# Minibinder designs against a Romboutsia phage tail assembly protein

The target was a phage tail assembly protein from Romboutsia, possibly a single domain of it.

Target sequence: MNENKEVIEIEVIEHPNRLKLTKPIMIDGEEKKYIDYNTDNLTGGSIEKAIQSLQQRQMVVITPELDTPFHAHLFAIASGLDYTDIQRLSMKDYVAATGIIRDFFID

Starting minibinder: QLSALERRIYDEAYAMARGMFRREFGENAREDDPDYQEAFDEEVESLYRSSLALARRREAARRQ

Here is the predicted structure of the unmutated complex.
Amino acid sequence: MNENKEVIEIEVIEHPNRLKLTKPIMIDGEEKKYIDYNTDNLTGGSIEKAIQSLQQRQMVVITPELDTPFHAHLFAIASGLDYTDIQRLSMKDYVAATGIIRDFFID
Amino acid sequence: QLSALERRIYDEAYAMARGMFRREFGENAREDDPDYQEAFDEEVESLYRSSLALARRREAARRQ
Repeated sequence: MNENKEVIEIEVIEHPNRLKLTKPIMIDGEEKKYIDYNTDNLTGGSIEKAIQSLQQRQMVVITPELDTPFHAHLFAIASGLDYTDIQRLSMKDYVAATGIIRDFFID
Repeated sequence: QLSALERRIYDEAYAMARGMFRREFGENAREDDPDYQEAFDEEVESLYRSSLALARRREAARRQ
């Protein structure tokens, strides 16, 4: 009886910073149907790391508010993932993830 | 009906999305794939909206 109540309450708890994936991916041997992220974790250091990662890819960030690969690197940081995990997202999920970061910069 | 500014911003957003898809997805960005078209359209719309917001903020600042 108490276990059913606790399970129901857990299942109702919303994760407002959660990206539901249209195509699940495998991360560290576990299938992920969603990715939790926290943009409050992004710092000036995060921005520098994302820029450096793009420079290693021979890419230069000209317009940070509009640079989608830059936003992808920031999403990896905000979700605690490696950029290679973000690269394995479907095209639709990749656009959704980067859009979350883009909205963060425009707002 | 889009204004001249809005059409220019849309064309730029389209070009940015196409360049990004080619660079990040390469051959997987095939136009005959329905998942490609949906994702591409969403990226164009997202870039268009952000670009337009930036342009409008820049215009408002010029009036002050």

All structures and binding effects here were model predictions, and experiments might show otherwise.

## The middle of binder helix 2

Following E42L+S50A, the complex was predicted to be more stable, and this design became the running best. Binder Leu42 lay against target Lys92, as the glutamate had, and Ala50 kept the serine's place against target Arg102 and Ile106. With the partners unchanged, nonpolar side chains may simply have suited these surfaces better, though neither mutation was tested alone.

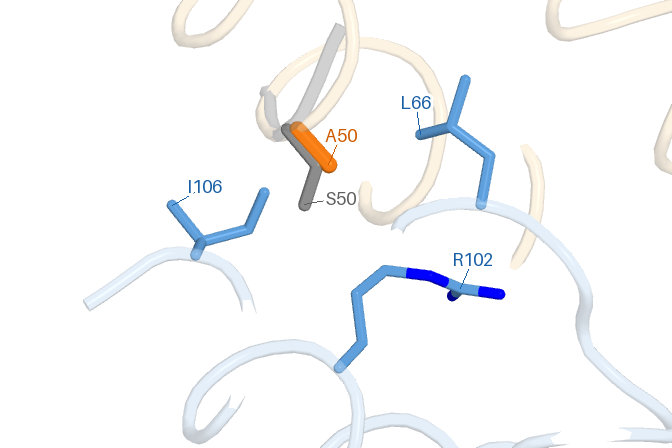
S50A beside target Leu66, Arg102 and Ile106, with the old side chain gray, the new one orange and target residues blue. Only one of the repeated predictions is pictured each time, with dashes for its possible hydrogen bonds; only those that persist from model to model count as bonds in the text.

## Binder helix 1 and the opposite helix

Under E24S+S51M, predicted binding was essentially unaffected, so the running best stayed. Binder Glu24 had formed a salt bridge with target Arg57, hydrogen-bonded to Tyr83 and rested on Pro69. The shorter serine hydrogen-bonded to target Tyr94 instead. Binder Arg23 reached target Val60 and Asp67, and Met51 settled against target Leu66, so gains and losses may have cancelled.

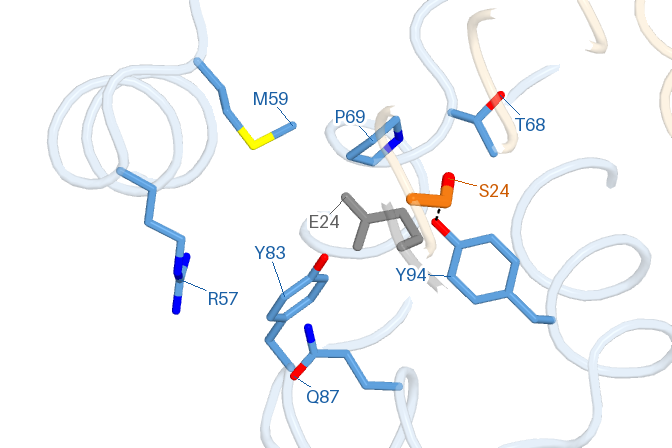
E24S with target Arg57, Pro69, Tyr83 and Tyr94.

Relative to the running best, E24D+L42F weakened the predicted interaction and was dropped. Binder Asp24 exchanged the glutamate's partners for a hydrogen bond to target Tyr94, while Phe42 left target Lys92 for Val95 and Ala96. The aspartate's charge now lacked a salt bridge, a plausible cost, but the bulky ring could also have been responsible.

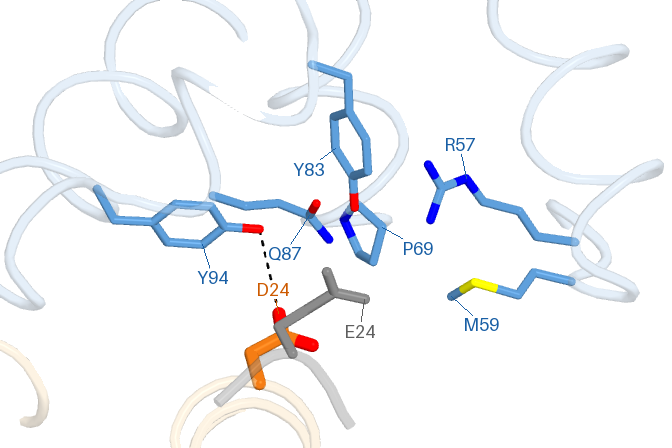
E24D with target Arg57, Tyr83 and Tyr94.

Following M20E+S51M+L54I, the modelled complex was less stable, and the mutations were set aside. Binder Glu20 hydrogen-bonded to target Thr68 but lacked the methionine's packing on Pro69 and Tyr94. Met51 again met target Leu66, while the branched Ile54 no longer reached target Ile106. Binder Glu24 also lost its salt bridge. The new hydrogen bond apparently could not offset these losses.

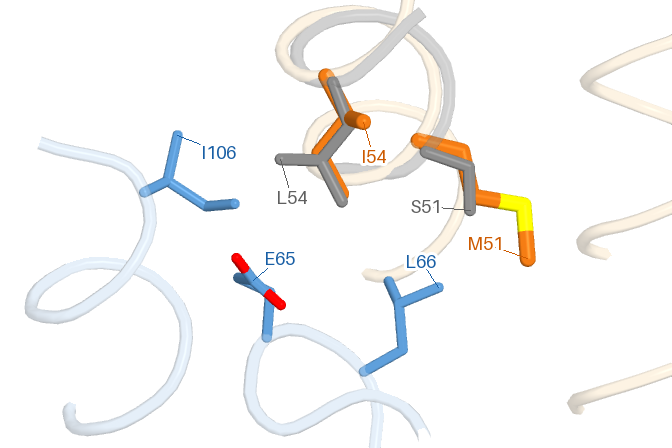
L54I and S51M with target Glu65, Leu66 and Ile106.

Under F21H+E24Q+L42M, predicted binding was far worse, and the running best stood. Binder Phe21 had covered target Met91 and Val95, whereas the more polar histidine only grazed Val95. Gln24 leaned on target Tyr94 without the glutamate's polar bonds, and Met42 spread from target Lys92 onto Val95 and Ala96. A polar ring beside a hydrophobic patch was one possible cause.

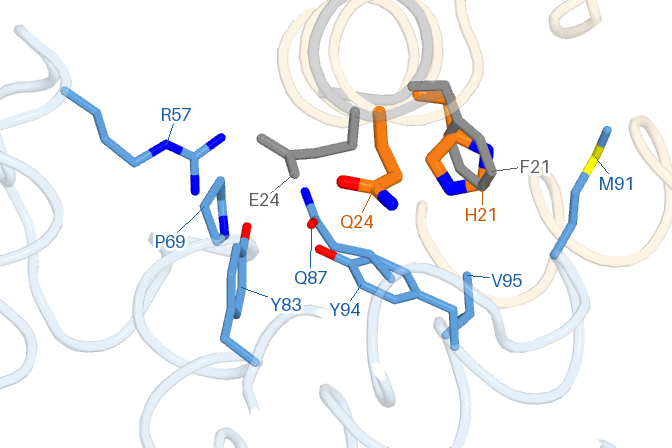
E24Q and F21H with target Arg57, Tyr83, Met91, Tyr94 and Val95.

## Around target Arg102

Relative to the running best, E43N+A50L made the predicted interaction far weaker and was discarded. The design could not be placed reliably on the target, so its contacts were unknown. Binder Glu43 had linked target Thr68, Val95 and Arg102, and a shorter, neutral asparagine could not supply its salt bridge. Leucine may also have crowded the space that binder Ala50 occupied against target Arg102 and Ile106.

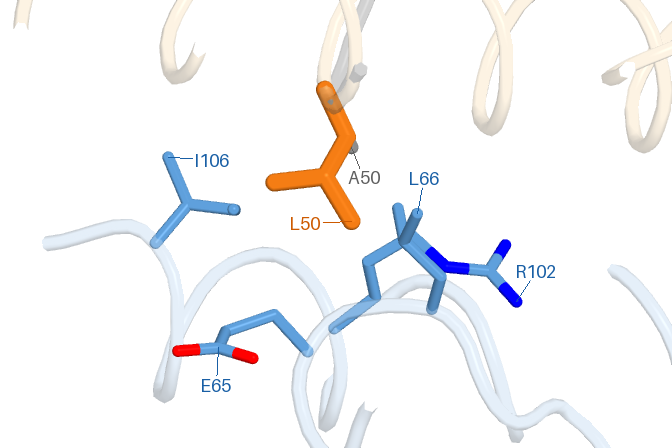
A50L, laid onto the earlier design's pose, with target Leu66, Arg102 and Ile106.

## The target's Met91 patch, Asp67 loop and Ile106

Following R23K+E24S+A53V, the complex was predicted to be about equally stable, and nothing was carried forward. Binder Arg23 had rested on target Met59. Lysine added Pro69, a hydrogen bond to the Val60 backbone and a salt bridge with Asp67. Binder Ser24 again bonded to target Tyr94, and Val53 reached target Ile106. Arginine had made the same polar bonds alongside Ser24 earlier, so they probably owed little to lysine itself.

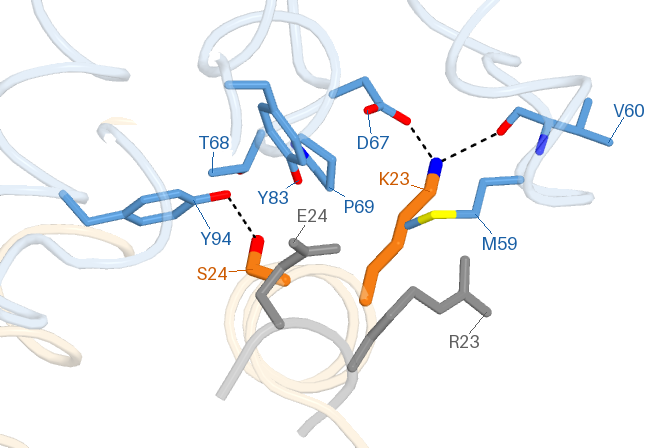
E24S and R23K with target Met59, Val60, Asp67, Pro69 and Tyr94.

Under F21Y+A53F, computed binding was much worse, and both were rejected. Binder Tyr21 kept the phenylalanine's contacts with target Met91 and Val95. Phe53 pressed on target Ile106, which alanine had only brushed, while binder Leu54 and Arg57 lost their bonds or packing there. The large ring may have displaced its neighbours, or the tyrosine hydroxyl may have been costly to bury.

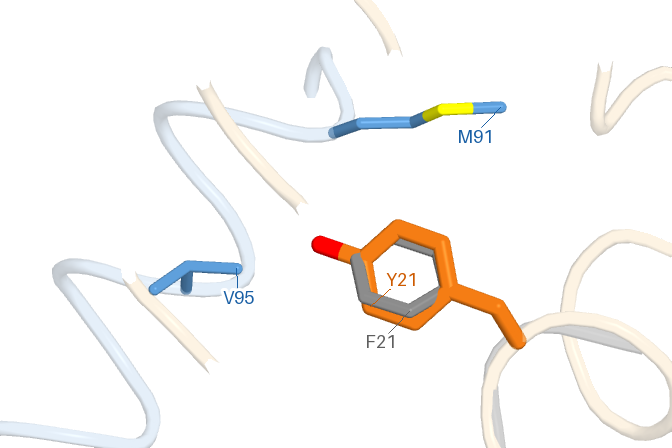
F21Y with target Met91 and Val95.

Relative to the running best, F21L+E24V+L47D weakened the predicted interaction and was not kept. Binder Leu21 hardly reached target Val95 and lost Met91, and Val24 touched target Tyr94 without hydrogen bonding. Asp47 formed a salt bridge with target Arg102 but gave up the leucine's packing on Leu66 and Arg102. Charge pairing seemed a poor substitute for that nonpolar cover.

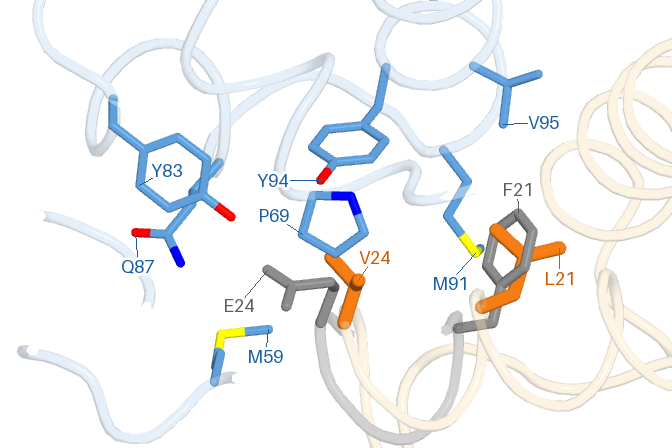
E24V and F21L with target Pro69, Met91, Tyr94 and Val95.

Following F25V+A53K, the predicted complex was less stable, leaving the running best unchanged. Binder Phe25 had lain across target Met91 and Tyr94. Valine made no lasting contact, and binder Tyr36 also left Met91. Lys53 gained packing on target Ile106 and a salt bridge with Asp107, apparently too little to compensate.

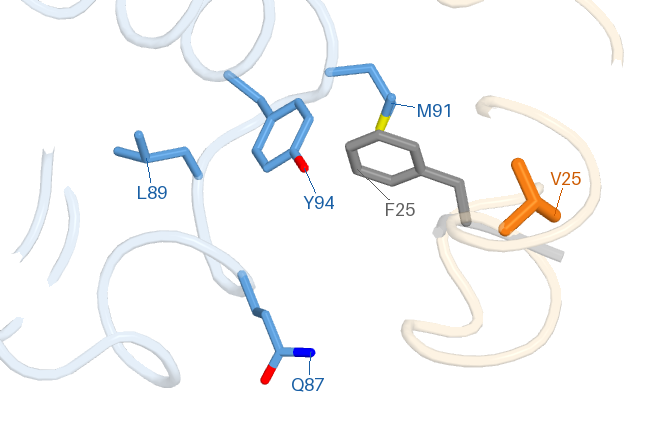
F25V with target Met91 and Tyr94.

Under E24D+L47E, predicted binding was far worse, and the design was abandoned. Binder Asp24 bonded to target Tyr94 and touched Pro69, again without a salt bridge. Glu47 paired with target Arg102 and hydrogen-bonded to Thr68, but lost Leu66. Both acids at binder position 47 had now accompanied losses, suggesting a need for hydrophobic packing there, although position 24 changed each time too.

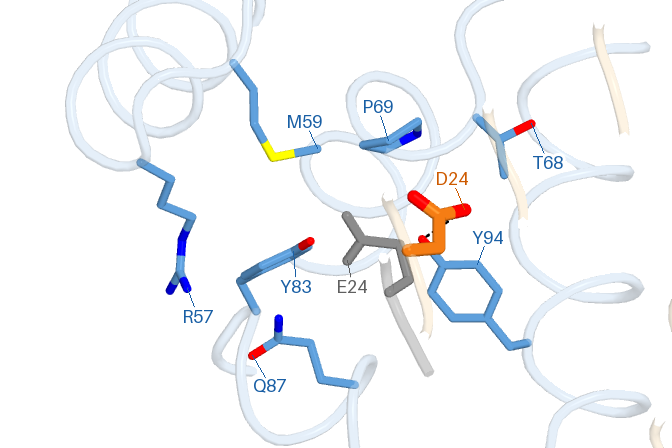
E24D with target Arg57, Pro69, Tyr83 and Tyr94.

## The end of binder helix 2

Relative to the running best, L54W+R57M made the predicted interaction neither stronger nor weaker and was not adopted. Binder Trp54 kept target Glu65 and Ile106, while binder Ser51 took up the contact with target Leu66. Met57 lost the arginine's hydrogen bond to the target Ile106 backbone. That bond was either dispensable or offset by the tryptophan's broad surface.

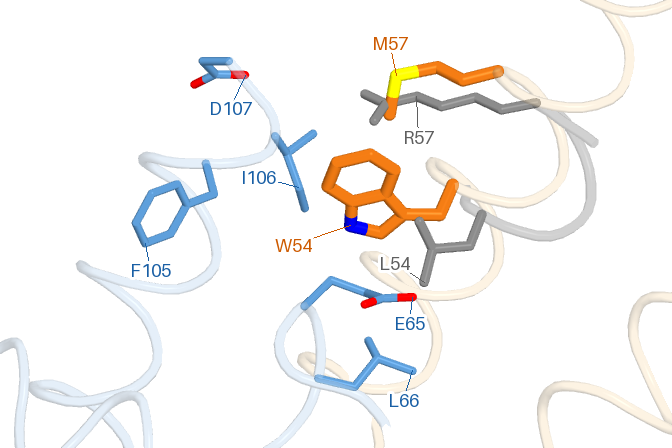
L54W and R57M with target Glu65, Leu66 and Ile106.

## Binder helix 1 beside target Tyr94

Following I9V+F21L+E24S, the complex was predicted to be more stable, and this became the running best. Binder position 9 stayed off the interface, and Leu21 only skimmed target Val95. Ser24 traded the glutamate's partners for target Tyr94, binder Met20 shifted toward target Asp67, and binder Arg23 gained target Ile62 and the Val60 backbone. Helix 1 may have seated better against this loop. However, E24S had appeared in neutral designs and F21L in a poorer one, so the contacts did not single out a cause.

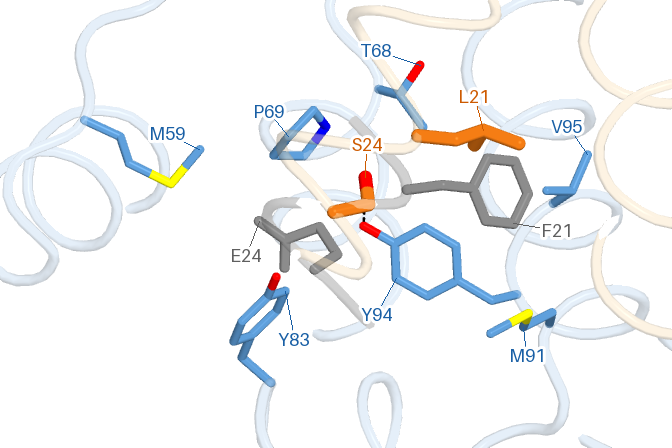
E24S and F21L with target Pro69, Tyr83, Met91, Tyr94 and Val95.

## Along the binding face of helix 2

Under A39Q+R57H, predicted binding was far worse, and the running best was retained. No dependable bound arrangement emerged. Binder Ala39 had sat against target Met91, where glutamine may not have fitted, and binder Arg57 had held target Ile106. Since position 57 had tolerated methionine alongside Trp54, crowding at position 39 was the likelier explanation, though unproven.

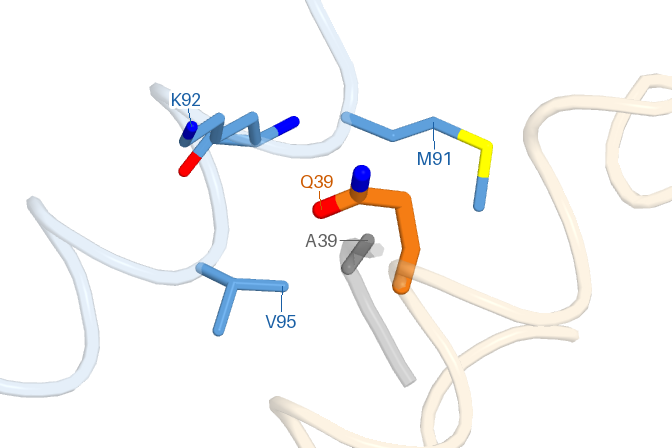
A39Q with target Met91, Lys92 and Val95.

Relative to the running best, E43Q+L54A greatly weakened the predicted interaction and was discarded. Binder Gln43 preserved the contacts with target Thr68 and Val95 but lost the salt bridge to Arg102. Ala54 was too short to reach target Leu66 and Ile106. Either loss could have mattered, though both designs that neutralised binder Glu43 had fared very poorly.

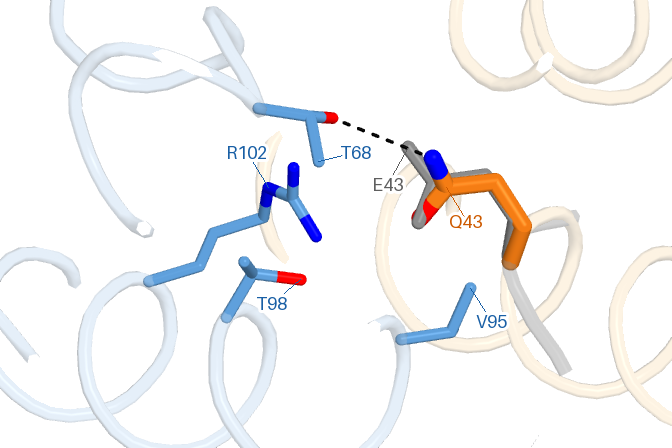
E43Q with target Thr68, Val95 and Arg102.

## Binder helix 1 against the target loop

Following R23A+F25V, the modelled complex was much less stable, and neither mutation was kept. Binder Arg23 had spanned target Met59, Ile62 and Pro69 while bonding to the Val60 backbone and Asp67. Alanine left only faint contact with Met59 and Pro69. Binder Val25 lost target Tyr94 and scarcely met Met91, so helix 1 probably lost its grip on both patches.

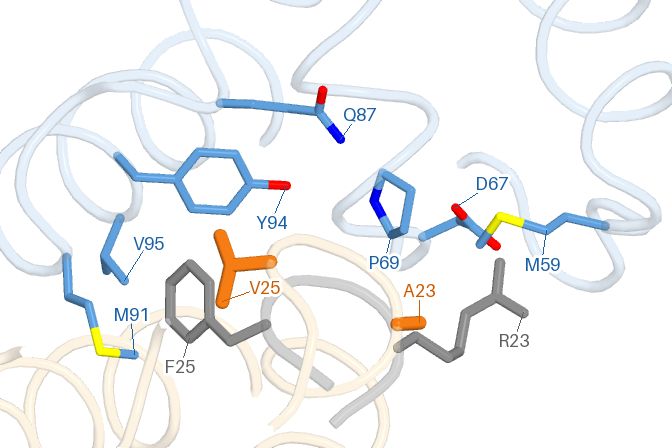
R23A and F25V with target Met59, Asp67, Pro69, Met91 and Tyr94.

Under M20Q+R23K, predicted binding was about the same, so the running best remained. Binder Gln20 kept the methionine's packing on target Asp67 and Thr68 and added hydrogen bonding to Thr68. Lys23 lost target Ile62 but preserved the arginine's bonds to Val60 and Asp67, suggesting that either long, positive side chain could serve.

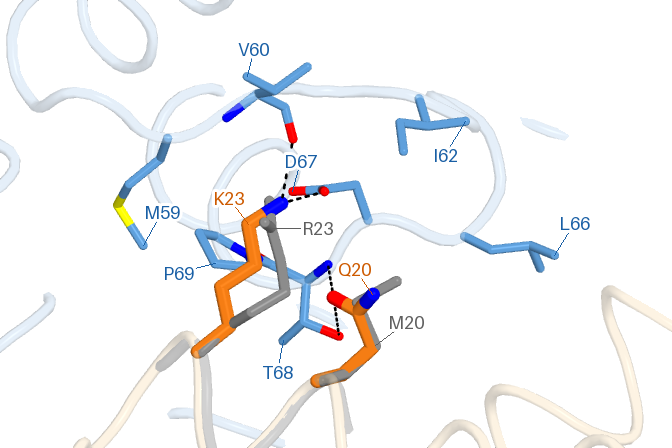
R23K and M20Q with target Met59, Val60, Ile62, Asp67 and Thr68.

## The complete interface

The best design overall carried I9V+F21L+E24S+E42L+S50A. It was predicted to bind better than the starting minibinder, with a confidently modelled interface.

Final minibinder: QLSALERRVYDEAYAMARGMLRRSFGENAREDDPDYQEAFDLEVESLYRASLALARRREAARRQ

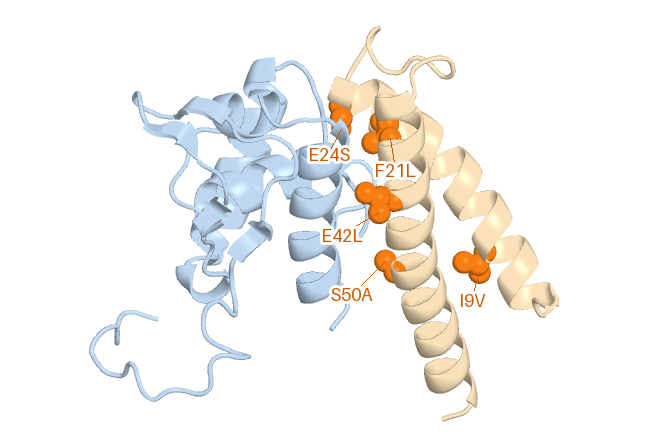
The final complex, with the target pale blue, the binder pale orange and side chains that differ from the start as orange spheres.

On binder helix 1, the predictions favored arginine or lysine at position 23 for the target's Val60 backbone and Asp67, and phenylalanine at 25 for target Met91 and Tyr94. They allowed a small hydrogen-bonding serine at 24, methionine or glutamine at 20, and leucine or phenylalanine at 21.

On helix 2, they favored glutamate at 43 to pair with target Arg102, leucine at 42 against target Lys92, and leucine at 47 against target Leu66. Position 54 suited a large hydrophobic residue reaching target Ile106, while the close approaches at 39 and 50 suited alanine.

Because mutations came in groups, these preferences were inferences. The predictions argued against acids at binder position 47, neutralising 43, enlarging 39 or 50, polar rings at 21, and small side chains at 23, 25 or 54. New salt bridges did not rescue designs that gave up hydrophobic packing.